The binder covers a surface of helices and loops on a universal stress protein from Cyanobacteriota, where aromatic and aliphatic side chains lie among serines and charged residues. All binding effects described here come from predictions on computed structures, and none has been measured.

Target sequence: MSSTIQKILVALDHSEISDLVFEEVLTLASALNAKLMLVHVVSAEESISPRMMPTGSILGGYSEIASVSFERFREEWQAYIDRGIEMLQSRAKQAADLGVEAEYQQLSGGTGIQICEAAKTADADLIAIGRRGYSGFKEFIMGSVSNYVLHHAPCSVMVIHK

Starting design, an 86-residue minibinder: SALDRALEKARGWPREQQLPFVYYLLGMTKEPDIKKMLRDFLERSKYMNDEEVFQEWKKLIRRVAKETKDPDVKKFLKEFIDWMLQ

Backbone model:
Amino acid sequence: MSSTIQKILVALDHSEISDLVFEEVLTLASALNAKLMLVHVVSAEESISPRMMPTGSILGGYSEIASVSFERFREEWQAYIDRGIEMLQSRAKQAADLGVEAEYQQLSGGTGIQICEAAKTADADLIAIGRRGYSGFKEFIMGSVSNYVLHHAPCSVMVIHK
Amino acid sequence: SALDRALEKARGWPREQQLPFVYYLLGMTKEPDIKKMLRDFLERSKYMNDEEVFQEWKKLIRRVAKETKDPDVKKFLKEFIDWMLQ
């Protein structure tokens, strides 16, 4: 038995919607006997969120960073990179535990562009993304990354929301 | 200059590392005109490709280094220069 969907690229970040995206796609991949390509595209806003935001507004709330050395800047950047890799590895293991083959990669650059390029390179049949990413708006509109992917993807796109 | 050489070496950084550098400066400085410069750049960067970000980032950091009177900012930039050129 085969289907037209054999490889699903899943765009993931550290947001709660990303947990839902992964759970739903893993269920789908298991049912379809499809493989996963898990992708984390690093983001400046995601990388700095642990240090700031007494008000929750990234644009105006970055006043809480204490004076820090350049060495600390380098260490925090590396820690953010490492956490992304750990997240990808953990989710690939969860997939493997359910018999779903999963590869992963971490990318940098324009998030929407990188998702579309990764899907093309992987020959993905489907891209799965959340309606909003880590930096999403508070309103009910589609995030800029999701909108870009819908207009430029080389394959079908599944947008998951709560 | 040493700053210019250090900035050019940061071409090897992805934009996702160059931008947090600016966020760190924004959090450090109490200088309103410097804060405005940094915030304006961060907003504009959303509409720039990687090369545009890098070129504007260099111009921004160069200007901050010239105009800042904040010793914490000066120290951070000196440490950046020293590390990049070692």
């Amino acid at each position: 038995m085969s289907s037209t969907i054999q490889k699903i690229l899943v765009a993931l970040d550290h947001s709660e919607i990303s947990d839902l995206v992964f759970e739903e796609v893993l269920t789908l991949a298991s049912a379809l006997n499809a493989k996963l390509m898990l992708v984390h595209v690093v983001s400046a806003e995601e990388s700095i969120s642990p240090r700031m935001m007494p008000t929750g507004s990234i644009l105006g709330g970055y006043s809480e960073i204490a004076s820090v050395s350049f060495e600390r800047f380098r260490e925090e950047w590396q820690a953010y990179i490492d956490r992304g890799i750990e997240m990808l590895q953990s989710r690939a293991k969860q997939a493997a535990d359910l018999g779903v083959e999963a590869e992963y990669q971490q990318l940098s650059g324009g998030t929407g562009i990188q998702i579309c390029e990764a899907a093309k390179t992987a020959d993905a049949d489907l891209i799965a993304i959340g309606r909003r990413g880590y930096s999403g708006f508070k309103e009910f509109i589609m995030g800029s990354v999701s909108n870009y992917v819908l207009h430029h993807a080389p394959c079908s796109v599944m947008v998951i929301h709560k | 200059s040493a700053l210019d050489r250090a900035l050019e070496k940061a071409r090897g950084w992805p934009r996702e590392q160059q931008l947090p550098f600016v966020y760190y400066l924004l959090g450090m400085t109490k200088e309103p005109d410097i804060k405005k410069m940094l915030r304006d750049f961060l907003e504009r960067s959303k509409y720039m490709n990687d090369e545009e970000v890098f070129q504007e980032w260099k111009k921004l950091i160069r200007r901050v280094a010239k105009e800042t009177k904040d010793p914490d900012v000066k120290k951070f930039l000196k440490e950046f220069i020293d590390w990049m050129l070692q």

The binder initially presents helices 2 and 5, along with the loop before helix 2, to target residues that include A44, I48, F70, F73 and W77. Each candidate mutates the best binder so far, called the parent sequence, and is compared with it. Mutated positions always belong to the binder.

The first candidate changes W to V at position 13, a loop residue resting on target F70 and F73, and M to S at position 28, which grazes target S67 and V68 from helix 2. Predicted affinity is far lower, and the starting design stays. No reliable pose emerges. Losing the large indole ring is a plausible cause, though the two mutations are not separated.

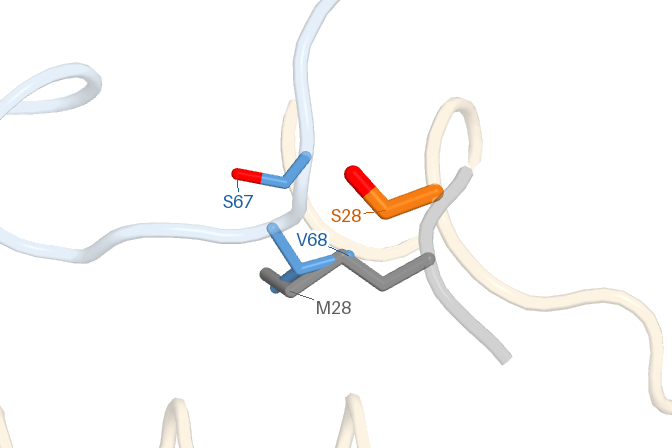
M to S at position 28, with the old side chain gray, the new one orange, and target S67 and V68 blue. Here and below, any dashes link polar atoms that lie close in one sampled model; a bond that most other predictions lack is treated as absent in the text.

Next come G to H at position 27 in helix 2 and R to D at position 39 in helix 3. The glycine lightly touches target Y62, S63 and I65, and the arginine brushes target L59. The pair is predicted to be neutral and is not kept. Binder H27 meets target I58, L59 and S63 and hydrogen bonds to the I58 backbone, while D39 has no lasting contact. The added contacts bring no evident net gain.

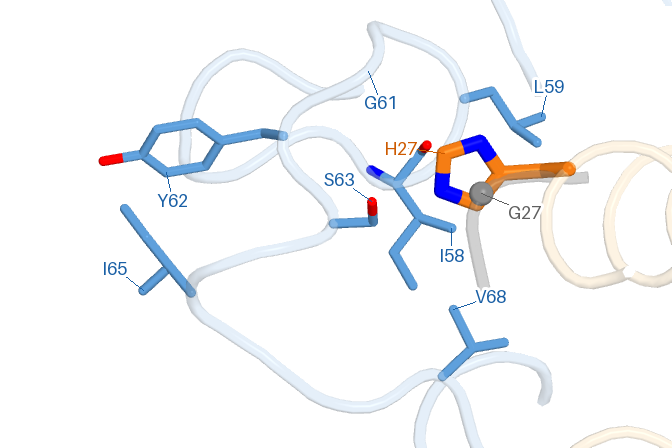
G to H at position 27, with target I58, L59, Y62 and S63.

Another candidate makes F to Y at position 21, which lies against target F70 and F73 from helix 2, and R to K at position 39, near target L59. Predicted affinity is essentially unchanged, so the parent sequence stands. Binder Y21 keeps both aromatic partners, suggesting room for a hydroxyl, and K39 reaches target Y62.

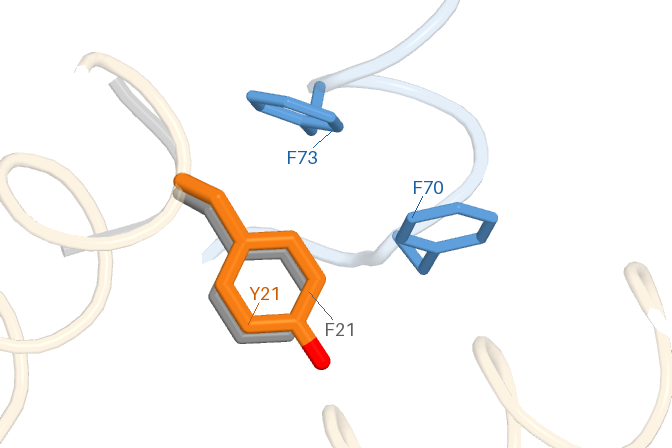
F to Y at position 21, with target F70 and F73.

Q to P at position 17 replaces a helix 2 residue that contacts target F73 and W77 and hydrogen bonds to the latter. Predicted affinity increases, and this becomes the parent sequence. The proline rests on target W77 and the pose shifts: binder R15 gains target W77, I81 and a hydrogen bond to Q106, while binder E16 leaves target V42 and S43. Proline is often tolerated in a helix's first turn, and its nonpolar ring may suit the tryptophan surface.

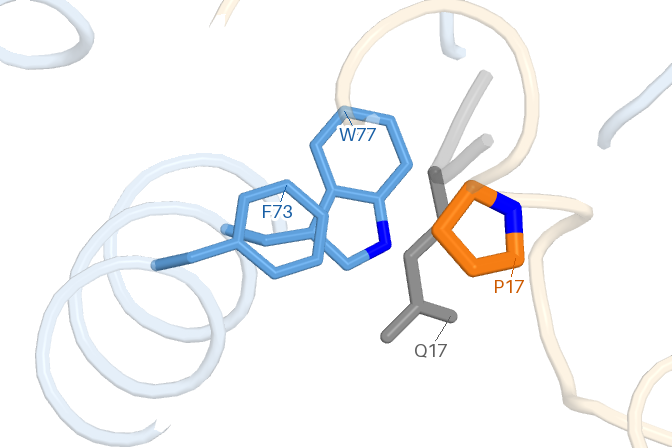
Q to P at position 17, with target F73 and W77.

With P17 in place, Y to F at position 24 in helix 2 is paired with F to M at position 76 in helix 5. The tyrosine touches target M52, V68 and F73, and the phenylalanine target S69, F70 and F73. This candidate is expected to be a weaker binder and is dropped. Binder F24 contacts target I58, V68, S69 and F73, but M76 loses target F73. Either the missing hydroxyl or the reduced aromatic packing could be responsible.

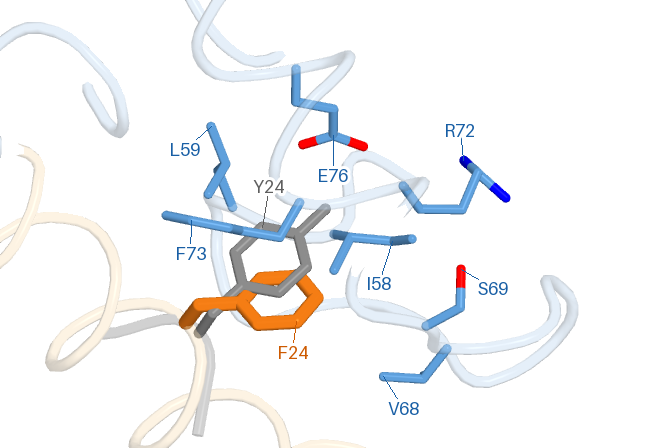
Y to F at position 24, with target I58, V68, S69, F73 and E76.

The next candidate combines R to M at position 15, F to L at position 21 and F to Y at position 76. The arginine, in helix 2, contacts target V42, W77, I81 and Q106, and both phenylalanines touch target F70 and F73. Predicted affinity decreases sharply, and the mutations are discarded. The binder cannot be placed with confidence, perhaps because two partners of the same aromatic patch change at once.

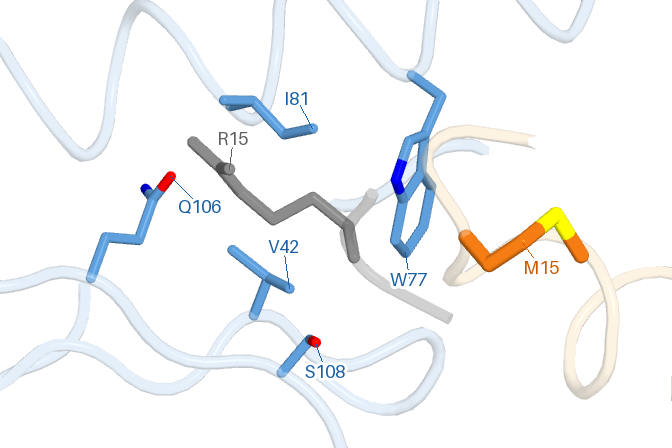
R to M at position 15, with target V42, W77, I81 and Q106.

R to D at position 15 alters that same arginine, alongside Y to L at position 23, a helix 2 residue on target A44 and I48, and G to N at position 27, which skims target M53 and Y62. The combination is predicted to be deleterious and is set aside. Binder D15 retains only target I81, L23 keeps the tyrosine's partners, and N27 hydrogen bonds to the target L59 backbone. The lost arginine contacts or the smaller side chain at 23 may outweigh that bond.

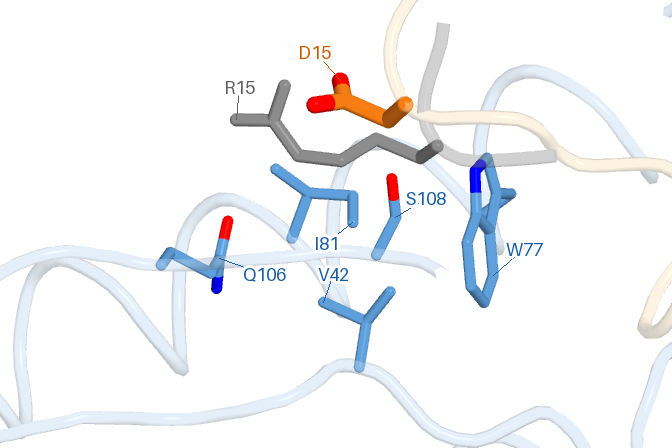
R to D at position 15, with target V42, W77, I81 and Q106.

D to N at position 72 removes a charge from a helix 5 residue with no persistent target contact in this parent sequence. Predicted affinity stays about level, and the aspartate is retained. The asparagine is likewise unengaged, which fits the result, although binder R15 picks up target S108.

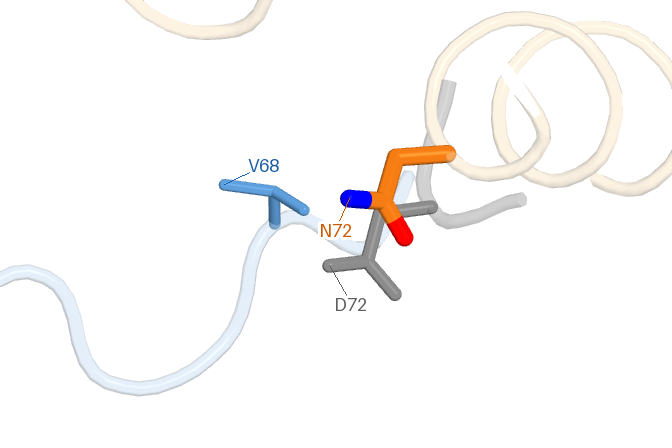
D to N at position 72, with target V68.

P to Q at position 17 restores the original residue beside target W77. It comes with G to S at position 27, near target M53 and Y62, and F to M at position 80, which meets target F70 from helix 5. Predicted affinity is much lower, leaving the parent sequence in place. There is no dependable pose to inspect. Undoing the proline probably contributes, but the other mutations may add to the loss.

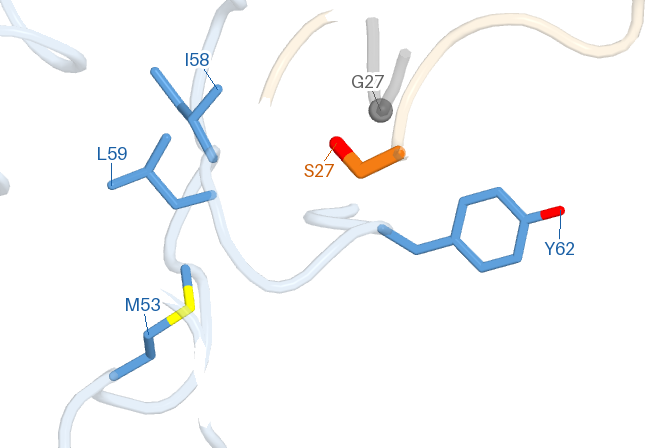
G to S at position 27, with target M53, I58, L59 and Y62.

P to A at position 20 changes a helix 2 residue lying on target A44, F73 and W77, while N to S at position 49 changes a loop residue without stable target contact. The pair is predicted to be beneficial and is carried forward. In a shifted pose, binder A20 keeps target F73 and W77, and binder E16 gains target V42, S43 and W77. Binder W13 loses target F73, and R15 loses target W77 and I81. Alanine may give a more regular helix while staying small, though its effect is not isolated.

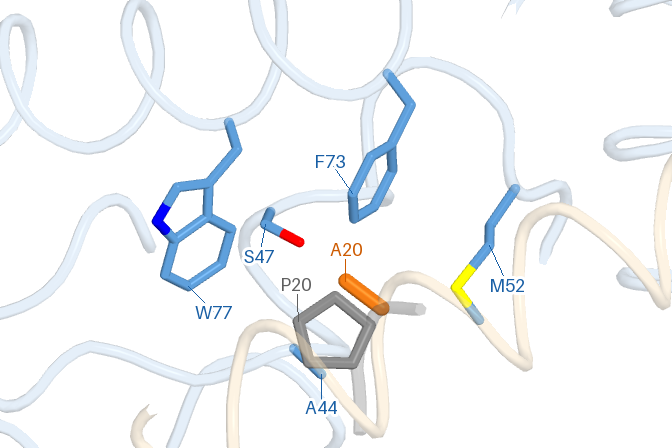
P to A at position 20, with target A44, F73 and W77.

Binder E16, in helix 2, now touches target V42, S43, W77, S108 and G109 and hydrogen bonds to the G109 backbone. A candidate makes E to M at position 16, plus R to L at position 39, now out of steady contact. It is expected to be a much weaker binder and is rejected. Binder M16 holds only target W77, L39 stays unengaged, and Y24 loses target E76. Methionine probably cannot replace the carboxylate's bond to the target loop.

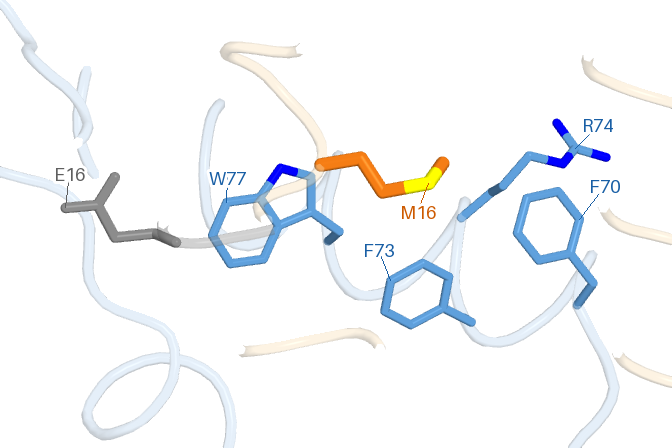
E to M at position 16, with the old binder laid onto the new pose beside target F70, F73, R74 and W77.

E to M at position 16 is also tried with Y to F at position 24, whose tyrosine contacts target I48, V68 and F73 and hydrogen bonds to target E76. Predicted affinity decreases greatly, and neither is kept. Binder M16 touches target S43 and A44, and F24 touches target R72 and F73. Both methionine candidates lose the bond to target G109, suggesting a shared cause, though here the tyrosine's bond disappears too.

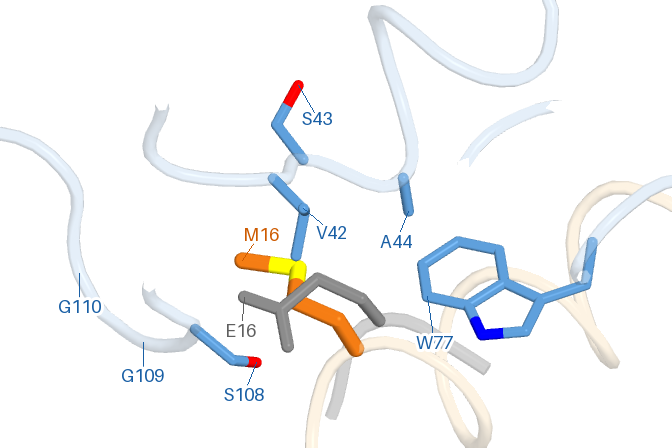
E to M at position 16, with target V42, S43, A44, W77 and G109.

Y to R at position 23 replaces a ring that lies across target A44, E45 and I48 and hydrogen bonds to E45. This single mutation is predicted to be strongly deleterious and is not adopted. No convincing pose is found. Although arginine could pair with a glutamate, the site seems to prefer a ring covering its nonpolar residues.

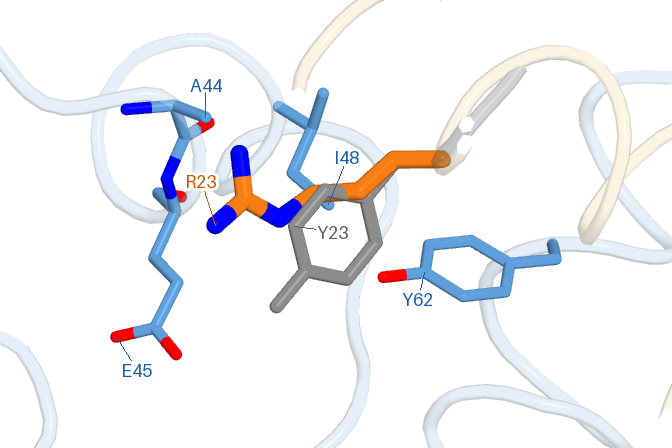
Y to R at position 23, laid onto the parent sequence's pose with target A44, E45, I48 and Y62.

Three mutations follow together: L to I at position 19 in helix 2, and W to Y at position 83 and M to F at position 84 in helix 5. The leucine just reaches target A44, the tryptophan rests on target F70 and R74, and the methionine has no regular partner. Predicted affinity is higher, and all three enter the parent sequence. Binder I19 settles on target A44, Y83 keeps target F70 and R74, and F84 grazes target F70. Binder W13 and A20 regain target F73 and A44 respectively, while Y24 loses its packing against target E76. A closer nonpolar fit may explain the gain, which cannot be assigned to one mutation.

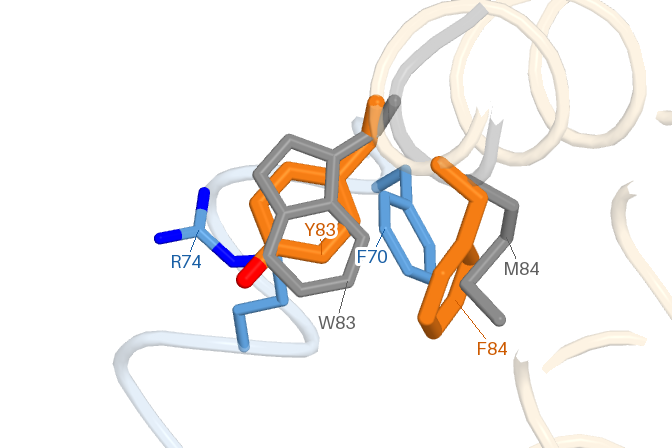
W to Y at position 83 and M to F at position 84, with target F70 and R74.

P to L at position 14, a loop residue brushing target S108, accompanies Y to F at position 83, against target F70 and R74. A far weaker binder is expected, so both are dropped. Binder L14 makes no lasting contact, and F83 meets target F70 and E71. The pose shifts, creating some contacts but separating binder F21 from target F70 and F73. The proline may brace the loop, or the hydroxyl may help orient helix 5.

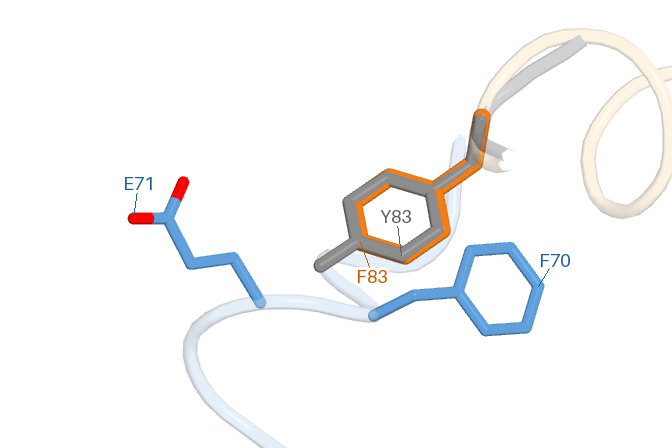
Y to F at position 83, with the old binder laid onto the new pose beside target F70 and E71.

Another candidate carries F to S at position 21, Y to H at position 23 and E to D at position 79. The phenylalanine contacts target F70 and F73, and the tyrosine target A44, E45, I48 and L59. The glutamate, in helix 5, touches target S69 and hydrogen bonds to the F70 backbone. Predicted affinity decreases steeply, and the parent sequence is retained. Binder S21 keeps only target F73, H23 keeps target I48 and the E45 hydrogen bond, and D79 touches target F70 without the backbone bond. The shorter side chains probably cover too little of the surface.

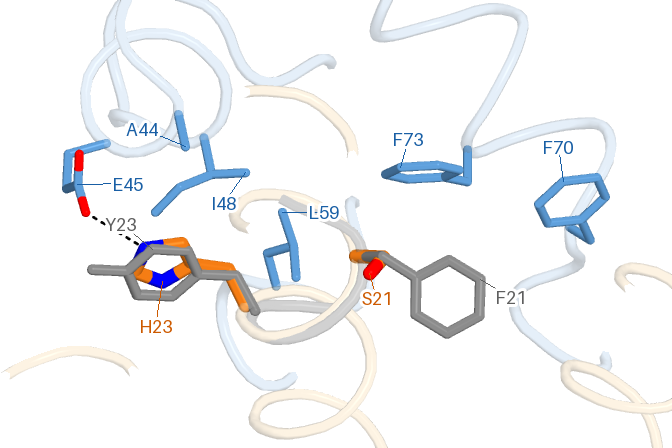
Y to H at position 23 and F to S at position 21, with target E45, I48, F70 and F73.

P to V at position 14, near target S108, is combined with E to D at position 16, which bonds to target G109, and Y to M at position 23, which covers target A44, E45, I48 and L59. The set is predicted to be highly deleterious and is discarded. With no trustworthy pose, the cause is uncertain, but aspartate's shorter reach and the missing ring are both plausible.

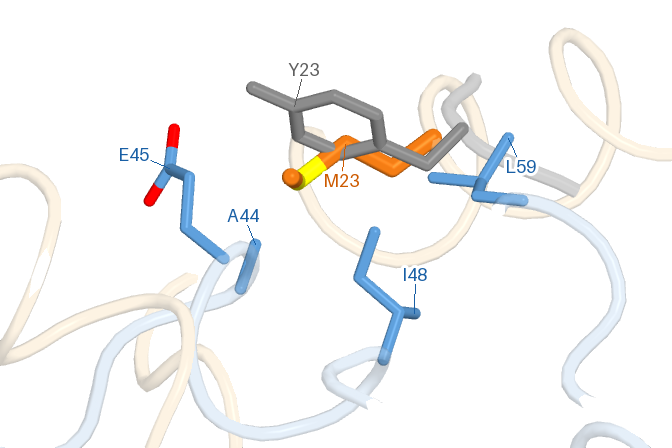
Y to M at position 23, laid onto the parent sequence's pose with target A44, E45, I48 and L59.

The best design carries P17, I19, A20, S49, Y83 and F84. Its interface is confidently modelled, and its predicted affinity is far higher than that of the starting design.

Final sequence: SALDRALEKARGWPREPQIAFVYYLLGMTKEPDIKKMLRDFLERSKYMSDEEVFQEWKKLIRRVAKETKDPDVKKFLKEFIDYFLQ

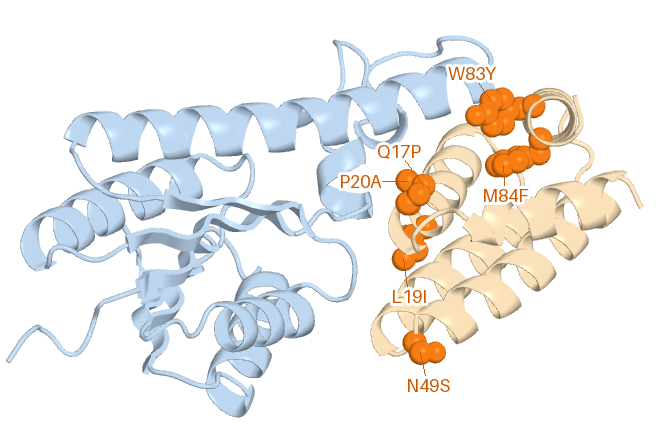
The final complex, with the target pale blue, the binder pale orange and side chains that differ from the start as orange spheres.

The predictions favor a binder that surrounds target F70 and F73 with aromatic side chains, supplied here by W13, F21, Y24, F76, F80 and Y83. Tyrosine also appears acceptable at 21. Along helix 2, they favor proline at 17 against target W77, glutamate at 16 reaching the target G109 backbone, and tyrosine at 23 covering target A44 and I48 while bonding to E45. Isoleucine at 19 and alanine at 20 appear to suit target A44, and glutamate at 79 reaches the target F70 backbone. Among these preferences, only those at 17 and 23 rest on single mutations.

The predictions disfavor arginine at 23, and combinations that replace E16 or trade interface rings for smaller or more flexible side chains. New contacts from positions 27 and 39 bring no predicted advantage in the combinations tried.